User: The target is 7,8-dihydroneopterin aldolase from Enterobacterales, possibly one domain of it: MDIIFIEQLVIFTTIGIYDWEKNIKQKLILDVEMMWDKNLSNNRDDIDNYLNYSDVSEAILTYLTDNHFLLIEKVAEGVANLLMKKFGCPGVYIKVSKPNAVAQAKQVGIKIKRGLFLKNLI

The starting minibinder is: GLYEDIADEVLKNPKDPDDVGLKAIKLFREYLEKNGLSEEDNQEELAEIVQRVLHEYRRRKRQQ

Predicted starting complex, target first:
């Protein structure tokens, strides 16, 4: 099982529960890992079995631009579901970071695992 | 600098965190307009300055 990853994908979007947060776009940083089994697809030279990180990145950006979120947990959950459904990957790891959201911290964020990433040895 | 100018003005008579944040946003946008700068190119600094002003507001409130 191979891992395809996108590291430090930068998105500006409206996020947060406070009125002032609704008035601006804030930076989110996503790190994504997608499980991919080349052996399940490897009996053919089939380009549809390649996980295209450009298509993945575009799907994430479109999803986050088209939706409004109050909580970064919902961003992470939505992206995980999007990737598993649209690209058929059996498991994903998503980290959503919000830099400078707490002045004393470099960043705050959430890490989630879905699908086969939740195996007993995680 | 820009942070200090905004913080000094916003924190003269702060009401609550949303008031502080909205005032900081307004002053930063005025700065952008006066200097011919776009908000799209300065979104990260805008958010950073607002959070710094809010931090100072909370720090001063804890000392009361």
């Amino acid at each position: 099982m191979d891992i395809i990853f996108i590291e430090q994908l930068v998105i500006f979007t409206t996020i947060g529960i406070y009125d002032w947060e609704k008035n601006i776009k804030q930076k989110l940083i996503l790190d994504v890992e997608m499980m991919w089994d080349k052996n399940l697809s490897n009996n053919r030279d089939d380009i549809d079995n390649y996980l295209n990180y450009s298509d993945v990145s575009e799907a994430i950006l479109t999803y986050l631009t088209d939706n409004h979120f109050l909580l970064i947990e919902k961003v992470a959950e939505g992206v995980a579901n999007l990737l598993m459904k649209k690209f058929g990957c059996p498991g994903v790891y998503i980290k959503v970071s919000k830099p400078n959201a707490v002045a004393q911290a470099k960043q705050v964020g959430i890490k989630i695992k879905r699908g086969l990433f939740l195996k007993n040895l995680i | 600098g820009l942070y200090e100018d905004i913080a000094d003005e916003v924190l003269k008579n702060p009401k609550d965190p949303d008031d502080v944040g909205l005032k900081a946003i307004k002053l930063f946008r005025e700065y952008l307009e006066k200097n011919g700068l776009s908000e799209e190119d300065n979104q990260e600094e805008l958010a950073e300055i607002v959070q710094r002003v809010l931090h100072e507001y909370r720090r001063r409130k804890r000392q009361q």

How does it sit?

Expert: All structures and outcomes here are computed predictions, not assay measurements. The binder's second and third helices form the interface. Binder Leu22, Ile25, Val50, Gln51 and Leu54 surround target Trp20, while binder Asp18 and Arg29 hydrogen-bond to the target backbone nearby. The third helix stretches from target Phe12 and Lys27 to the loop running from Asn100 to Gln104. This design is our template until a variant outperforms it.

User: Binder Ile25 rests on target Trp20 and Ile24. Is predicted binding lower or higher after Ile25Leu?

Expert: Lower. The leucine keeps target Ile24 but loses Trp20, and binder Leu22 slips off target Asn23. Both side chains are equally large, so isoleucine's branching probably fits this spot better.

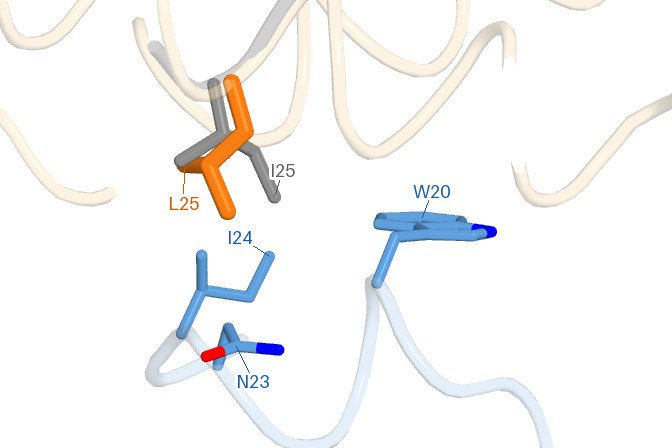
Ile25Leu beside target Trp20, Asn23 and Ile24, with the old side chain gray, the new one orange and target residues blue. The close-ups each come from a single predicted structure, whose polar contacts are dashed; the discussion ignores those that don't recur across predictions.

User: Binder Asp18 hydrogen-bonds to the backbone of target Asp19 and Trp20, Arg29 to that of Asn23, and Ala47 grazes target Ile24 and Gln26. Would swapping the template for the Asp18Lys, Arg29Tyr, Ala47Arg variant improve our hit?

Expert: No, a large predicted setback, with no reliable binding pose. Replacing both backbone-bonding residues could explain it, as could crowding by the new arginine.

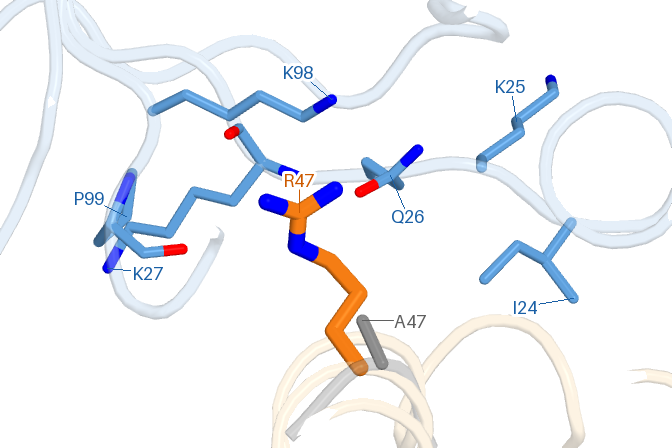
Ala47Arg, overlaid on the template's pose, near target Ile24, Lys25, Gln26, Lys27, Lys98 and Pro99.

User: Binder Gly21 skims target Trp20, Leu22 touches Trp20 and Asn23, and Ile25 touches Trp20 and Ile24. Would the binder bind better or worse after Gly21Leu, Leu22Ile and Ile25Leu?

Expert: Much worse, by prediction, and its placement becomes uncertain. Ile25Leu is already unfavorable alone, and the other replacements may further disturb the fit around the tryptophan.

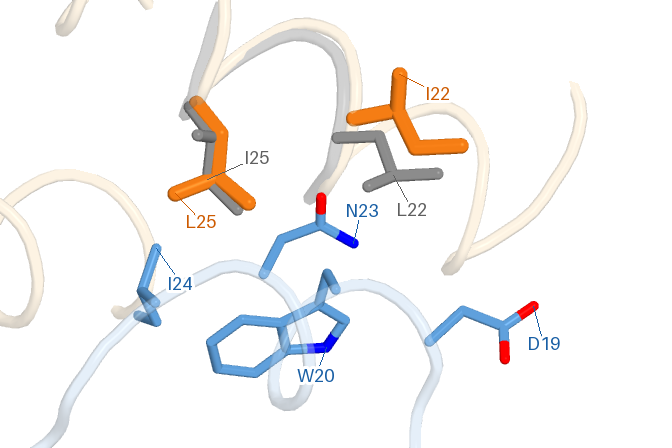
Ile25Leu and Leu22Ile, overlaid on the template's pose, beside target Asp19, Trp20, Asn23 and Ile24.

User: Binder Glu44 lies against target Phe12 and forms a salt bridge with Lys27, Leu46 touches target Ile24, and Gly21 sits by target Trp20. With Gly21Trp, Glu44Pro and Leu46Val, would the complex be more or less stable?

Expert: Far less stable in the model, with no trustworthy pose. Tryptophan may not fit in glycine's space, proline cannot form the salt bridge, and valine has less reach. Their effects cannot be separated here.

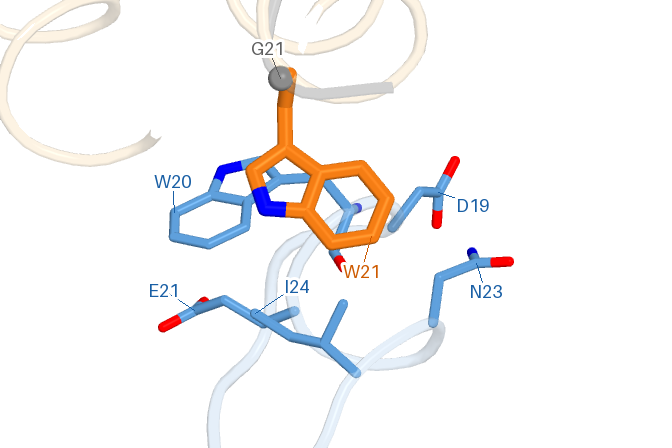
Gly21Trp, overlaid on the template's pose, near target Asp19, Trp20, Glu21, Asn23 and Ile24.

User: Binder Leu22 and Arg29 both meet target Asn23, and Glu44 pairs with target Lys27. Is binding lower or higher after Leu22Tyr, Arg29Ile and Glu44Asp?

Expert: Predicted binding is much lower, and no convincing arrangement emerges. Isoleucine cannot supply arginine's side-chain hydrogen bond, though the bulkier tyrosine or shorter aspartate could also contribute.

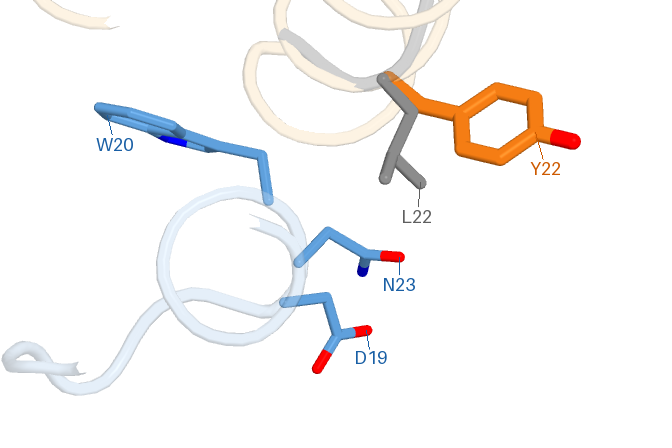
Leu22Tyr, overlaid on the template's pose, beside target Asp19, Trp20 and Asn23.

User: Would Glu44Lys alone, at the binder residue facing target Phe12 and Lys27, improve our hit?

Expert: No, a major predicted setback that leaves the pose unresolved. An attraction to target Lys27 probably turns into repulsion between two positive charges.

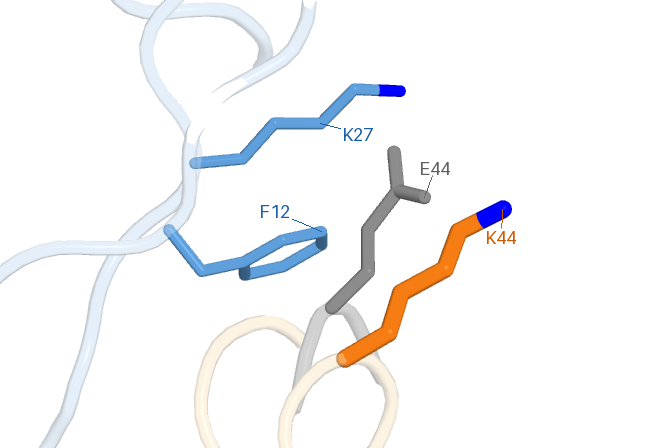
Glu44Lys beside target Phe12 and Lys27.

User: Binder Asp18 bonds to the target backbone but also sits near the like charge of target Asp19. Would binding be better or worse after Asp18Ile?

Expert: Far worse, according to the prediction, with no dependable pose. Aspartate is well suited to accepting hydrogen bonds from backbone NH groups near the start of a helix, where target Asp19 and Trp20 lie. Losing those bonds apparently outweighs any relief from repulsion.

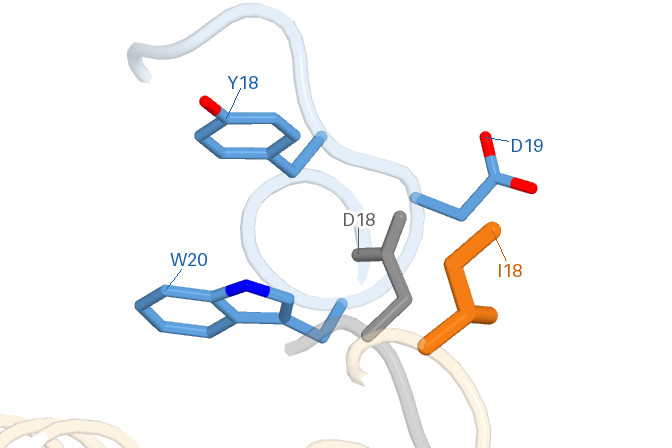
Asp18Ile beside target Tyr18, Asp19 and Trp20.

User: Binder Gln43 lies on target Phe12 and Lys25, Ala47 brushes target Ile24 and Gln26, and Ile49 has no consistent target contact. With Gln43Leu, Ala47Ser and Ile49Phe, would the complex be more or less stable?

Expert: More stable, as modelled, so this becomes the template. Leu43 keeps the same partners, Ser47 settles against target Gln26, and Phe49 stays off the target. Binder His55 gains a hydrogen bond to the backbone of target Asn100 and contact with Val102, while binder Gln51 leaves target Trp20. Leucine plausibly suits the phenylalanine ring and lysine's hydrocarbon stem, but no replacement can be credited individually.

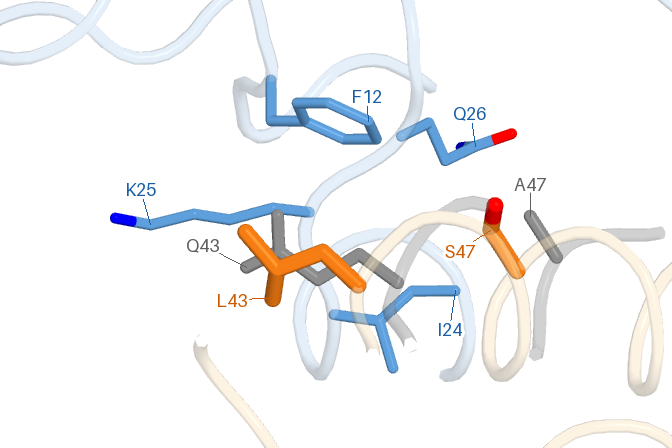
Gln43Leu and Ala47Ser beside target Phe12, Ile24, Lys25 and Gln26.

User: Binder Arg29 hydrogen-bonds to the backbone of target Asn23. Is binding lower or higher after Arg29Leu?

Expert: Lower in the prediction. Leu29 makes no lasting target contact, and binder Leu22 loses target Asn23 too. Arginine's long reach and hydrogen bond probably secure this edge of the interface.

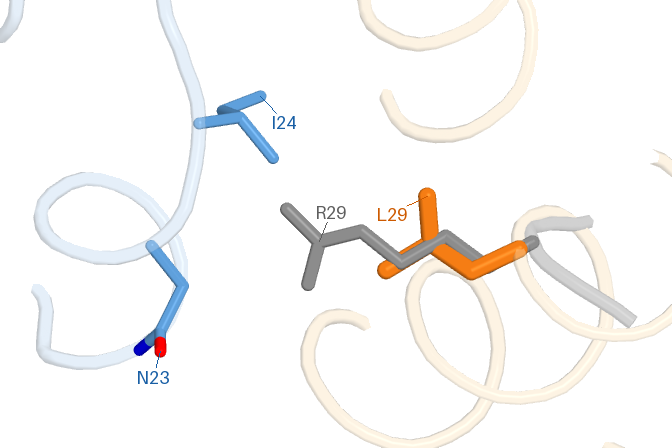
Arg29Leu near target Asn23 and Ile24.

User: Binder Asp18 now touches target Tyr18 as well as bonding to the backbone of Asp19 and Trp20. Would the Asp18Leu variant improve our hit?

Expert: No, a severe predicted setback, without a credible pose. Leucine, like isoleucine, cannot accept those hydrogen bonds, so the trouble is probably lost polar chemistry more than branching.

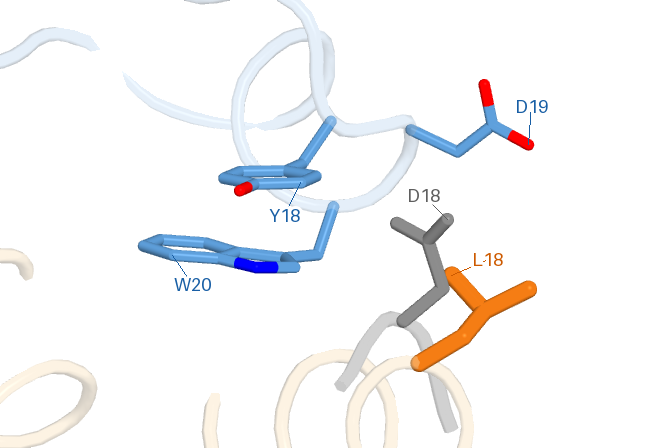
Asp18Leu beside target Tyr18, Asp19 and Trp20.

User: Binder Asp18 holds that backbone, Leu22 touches target Asp19, Trp20 and Asn23, and Glu44 pairs with target Lys27. Would binding be better or worse after Asp18Gln, Leu22Met and Glu44Arg?

Expert: It is expected to be much worse, and the binder finds no definite position. Arginine repeats the charge reversal at position 44, which might suffice, so this says little about glutamine or methionine.

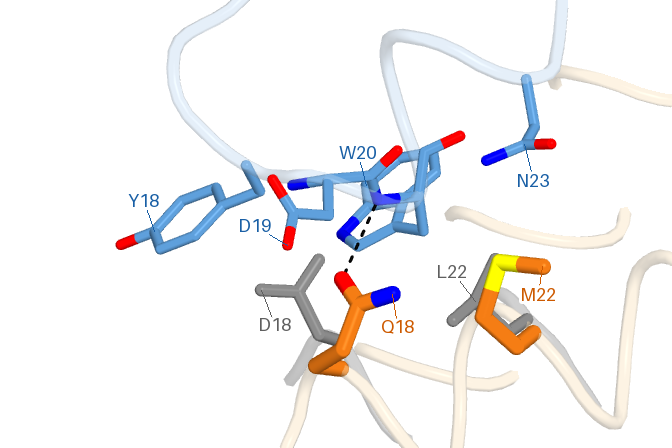
Asp18Gln and Leu22Met beside target Tyr18, Asp19, Trp20 and Asn23.

User: Binder Leu46 leans on target Ile24. With Leu46Phe, would the complex be more or less stable?

Expert: More stable, by prediction, and Phe46 joins the template. It still touches target Ile24, while binder Val50 now reaches Ile24 and binder Ile25 reaches target Asn23. The larger ring probably fills out the hydrophobic cluster and helps seat its neighbors.

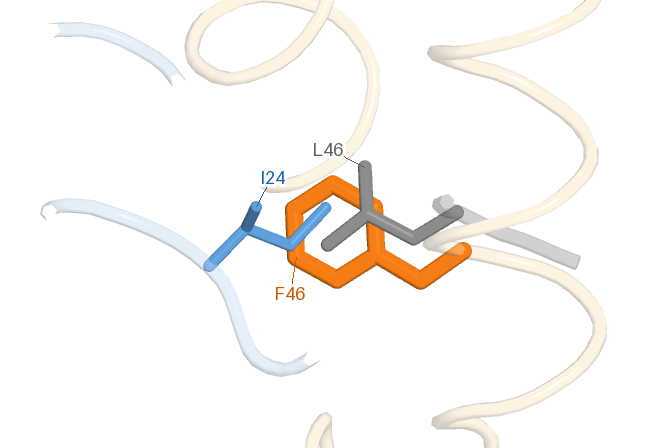
Leu46Phe beside target Ile24.

User: Binder Gln51 now hydrogen-bonds to target Gln26 and touches Asn100, while binder Asn13 and Arg52 have no regular target partners. Is binding lower or higher after Asn13His, Gln51Leu and Arg52Ala?

Expert: Neither; predicted binding is essentially the same, and the template stays. Leu51 loses the hydrogen bond but keeps target Asn100, which binder His55 now also leans on. His13 and Ala52 remain off the target. The bond to Gln26 seems dispensable, unless the other changes compensate.

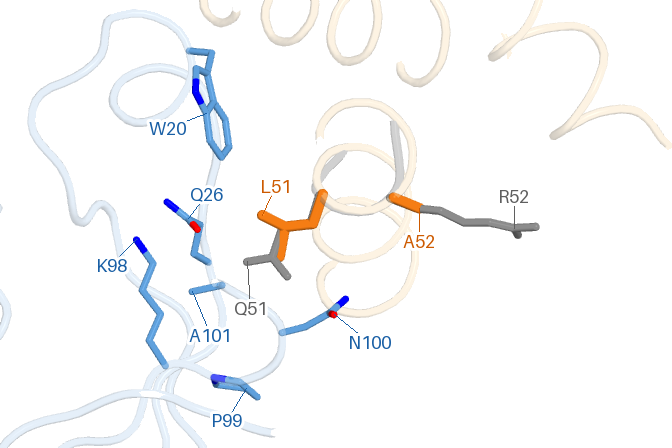
Gln51Leu and Arg52Ala near target Trp20, Gln26, Lys98, Pro99, Asn100 and Ala101.

User: Binder Val50 nestles against target Trp20 and Ile24. Would the Val50Gly variant improve our hit?

Expert: No, a large predicted setback. Glycine hardly reaches target Trp20. Binder Ser47 gains target Phe12 and Gln26, but binder Leu22 and Ile25 lose target Asn23, and binder Leu43 loses target Lys25. Removing the side chain probably leaves a central cavity, and glycine may also loosen the helix.

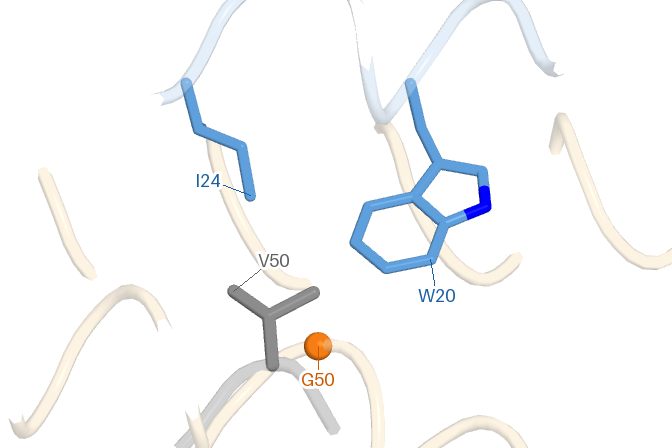
Val50Gly beside target Trp20 and Ile24.

User: Binder Pro17 grazes target Trp20, Glu48 grazes target Asn100, and Gln51 meets target Gln26 and Asn100. Would binding be better or worse after Pro17Leu, Glu48Asp and Gln51Leu?

Expert: Better, in the model, and all three enter the template. Leu17 rests on target Tyr18, Asp48 only skims target Asn100, and Leu51 keeps Asn100 without the bond to Gln26. Since Gln51Leu also appears in a neutral variant, the new hydrophobic contact at position 17 is a plausible explanation, though it is not isolated.

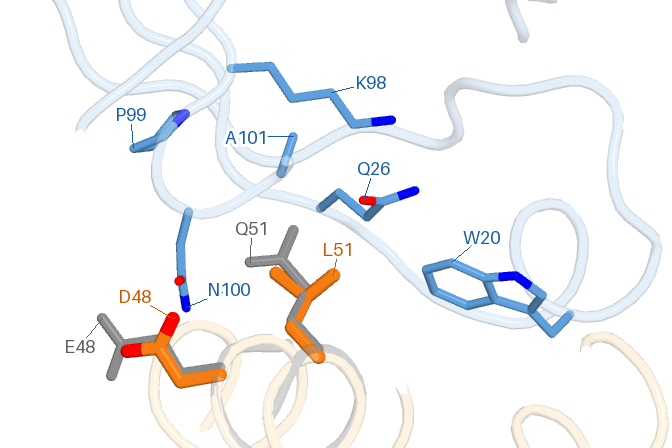
Gln51Leu and Glu48Asp near target Trp20, Gln26, Lys98, Pro99, Asn100 and Ala101.

User: Binder Leu17 touches target Tyr18, Glu44 meets target Phe12 and Lys27, and Arg62 brushes target Gln104. With Leu17Asp, Glu44Pro and Arg62Phe, would the complex be more or less stable?

Expert: Less stable, as computed. Asp17 leaves target Tyr18 and just skims Trp20, Pro44 keeps target Phe12 but loses the salt bridge, and Phe62 has no steady partner. Any of these losses could contribute. A pose survives, so the salt bridge is apparently not essential for docking in this template.

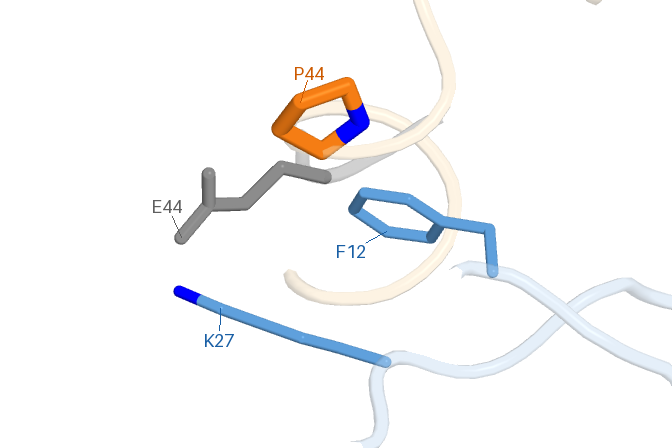
Glu44Pro beside target Phe12 and Lys27.

User: Binder Leu54 sits on target Trp20, with Leu17 on target Tyr18 and Glu44 on target Phe12 and Lys27. Is binding lower or higher after Leu17Lys, Glu44Asp and Leu54Tyr?

Expert: Much lower, by prediction. Yet all three keep their partners, and Asp44 retains the salt bridge. Elsewhere, binder Asp18 loses target Tyr18, binder Leu22 loses target Asp19, and binder Glu40 loses a salt bridge to target Lys25. The binder may shift slightly, but the contacts do not clearly explain so large a drop.

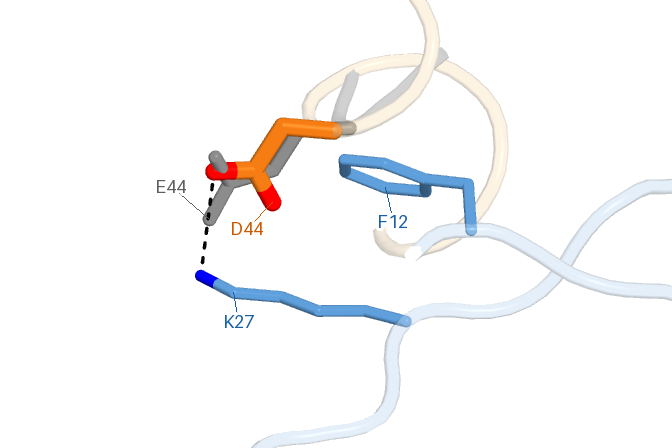
Glu44Asp beside target Phe12 and Lys27.

User: Which design comes out best overall?

Expert: The template carrying Pro17Leu, Gln43Leu, Leu46Phe, Ala47Ser, Glu48Asp, Ile49Phe and Gln51Leu. It is predicted to bind far better than the starting design, with a confidently modelled interface.

Its sequence is: GLYEDIADEVLKNPKDLDDVGLKAIKLFREYLEKNGLSEEDNLEEFSDFVLRVLHEYRRRKRQQ

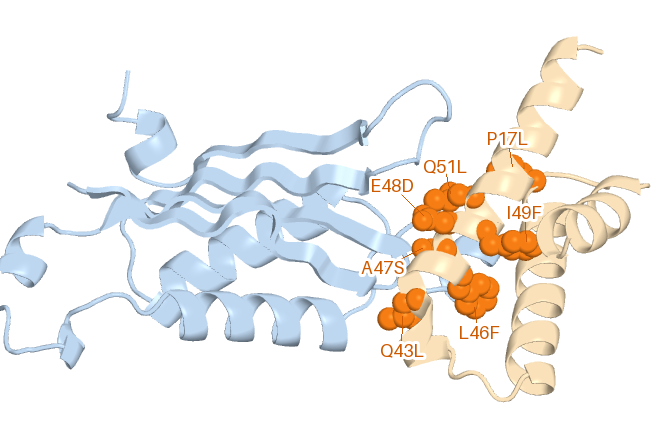
The whole final complex, with the target pale blue, the binder pale orange and side chains that differ from the start as orange spheres.

User: What does this target want from a binder?

Expert: The predictions favor a close hydrophobic fit around target Trp20 and Ile24. Single replacements support isoleucine at binder position 25, phenylalanine at 46 and valine at 50, with binder Leu22 and Leu54 completing the patch. They also favor polar anchors: binder Asp18 on the backbone of target Asp19 and Trp20, binder Arg29 on that of target Asn23, and binder Glu44 opposite target Lys27.

Less firmly, they favor leucines at binder positions 17 and 43, facing target Tyr18 and Phe12 respectively. Binder His55 at target Asn100 and binder Glu40 at target Lys25 add contacts, though neither is varied.

They argue against hydrophobic replacements at binder positions 18 and 29, a positive charge at 44, leucine at 25 and glycine at 50. Bulky residues at binder position 21 also look risky, though they appear only alongside other replacements.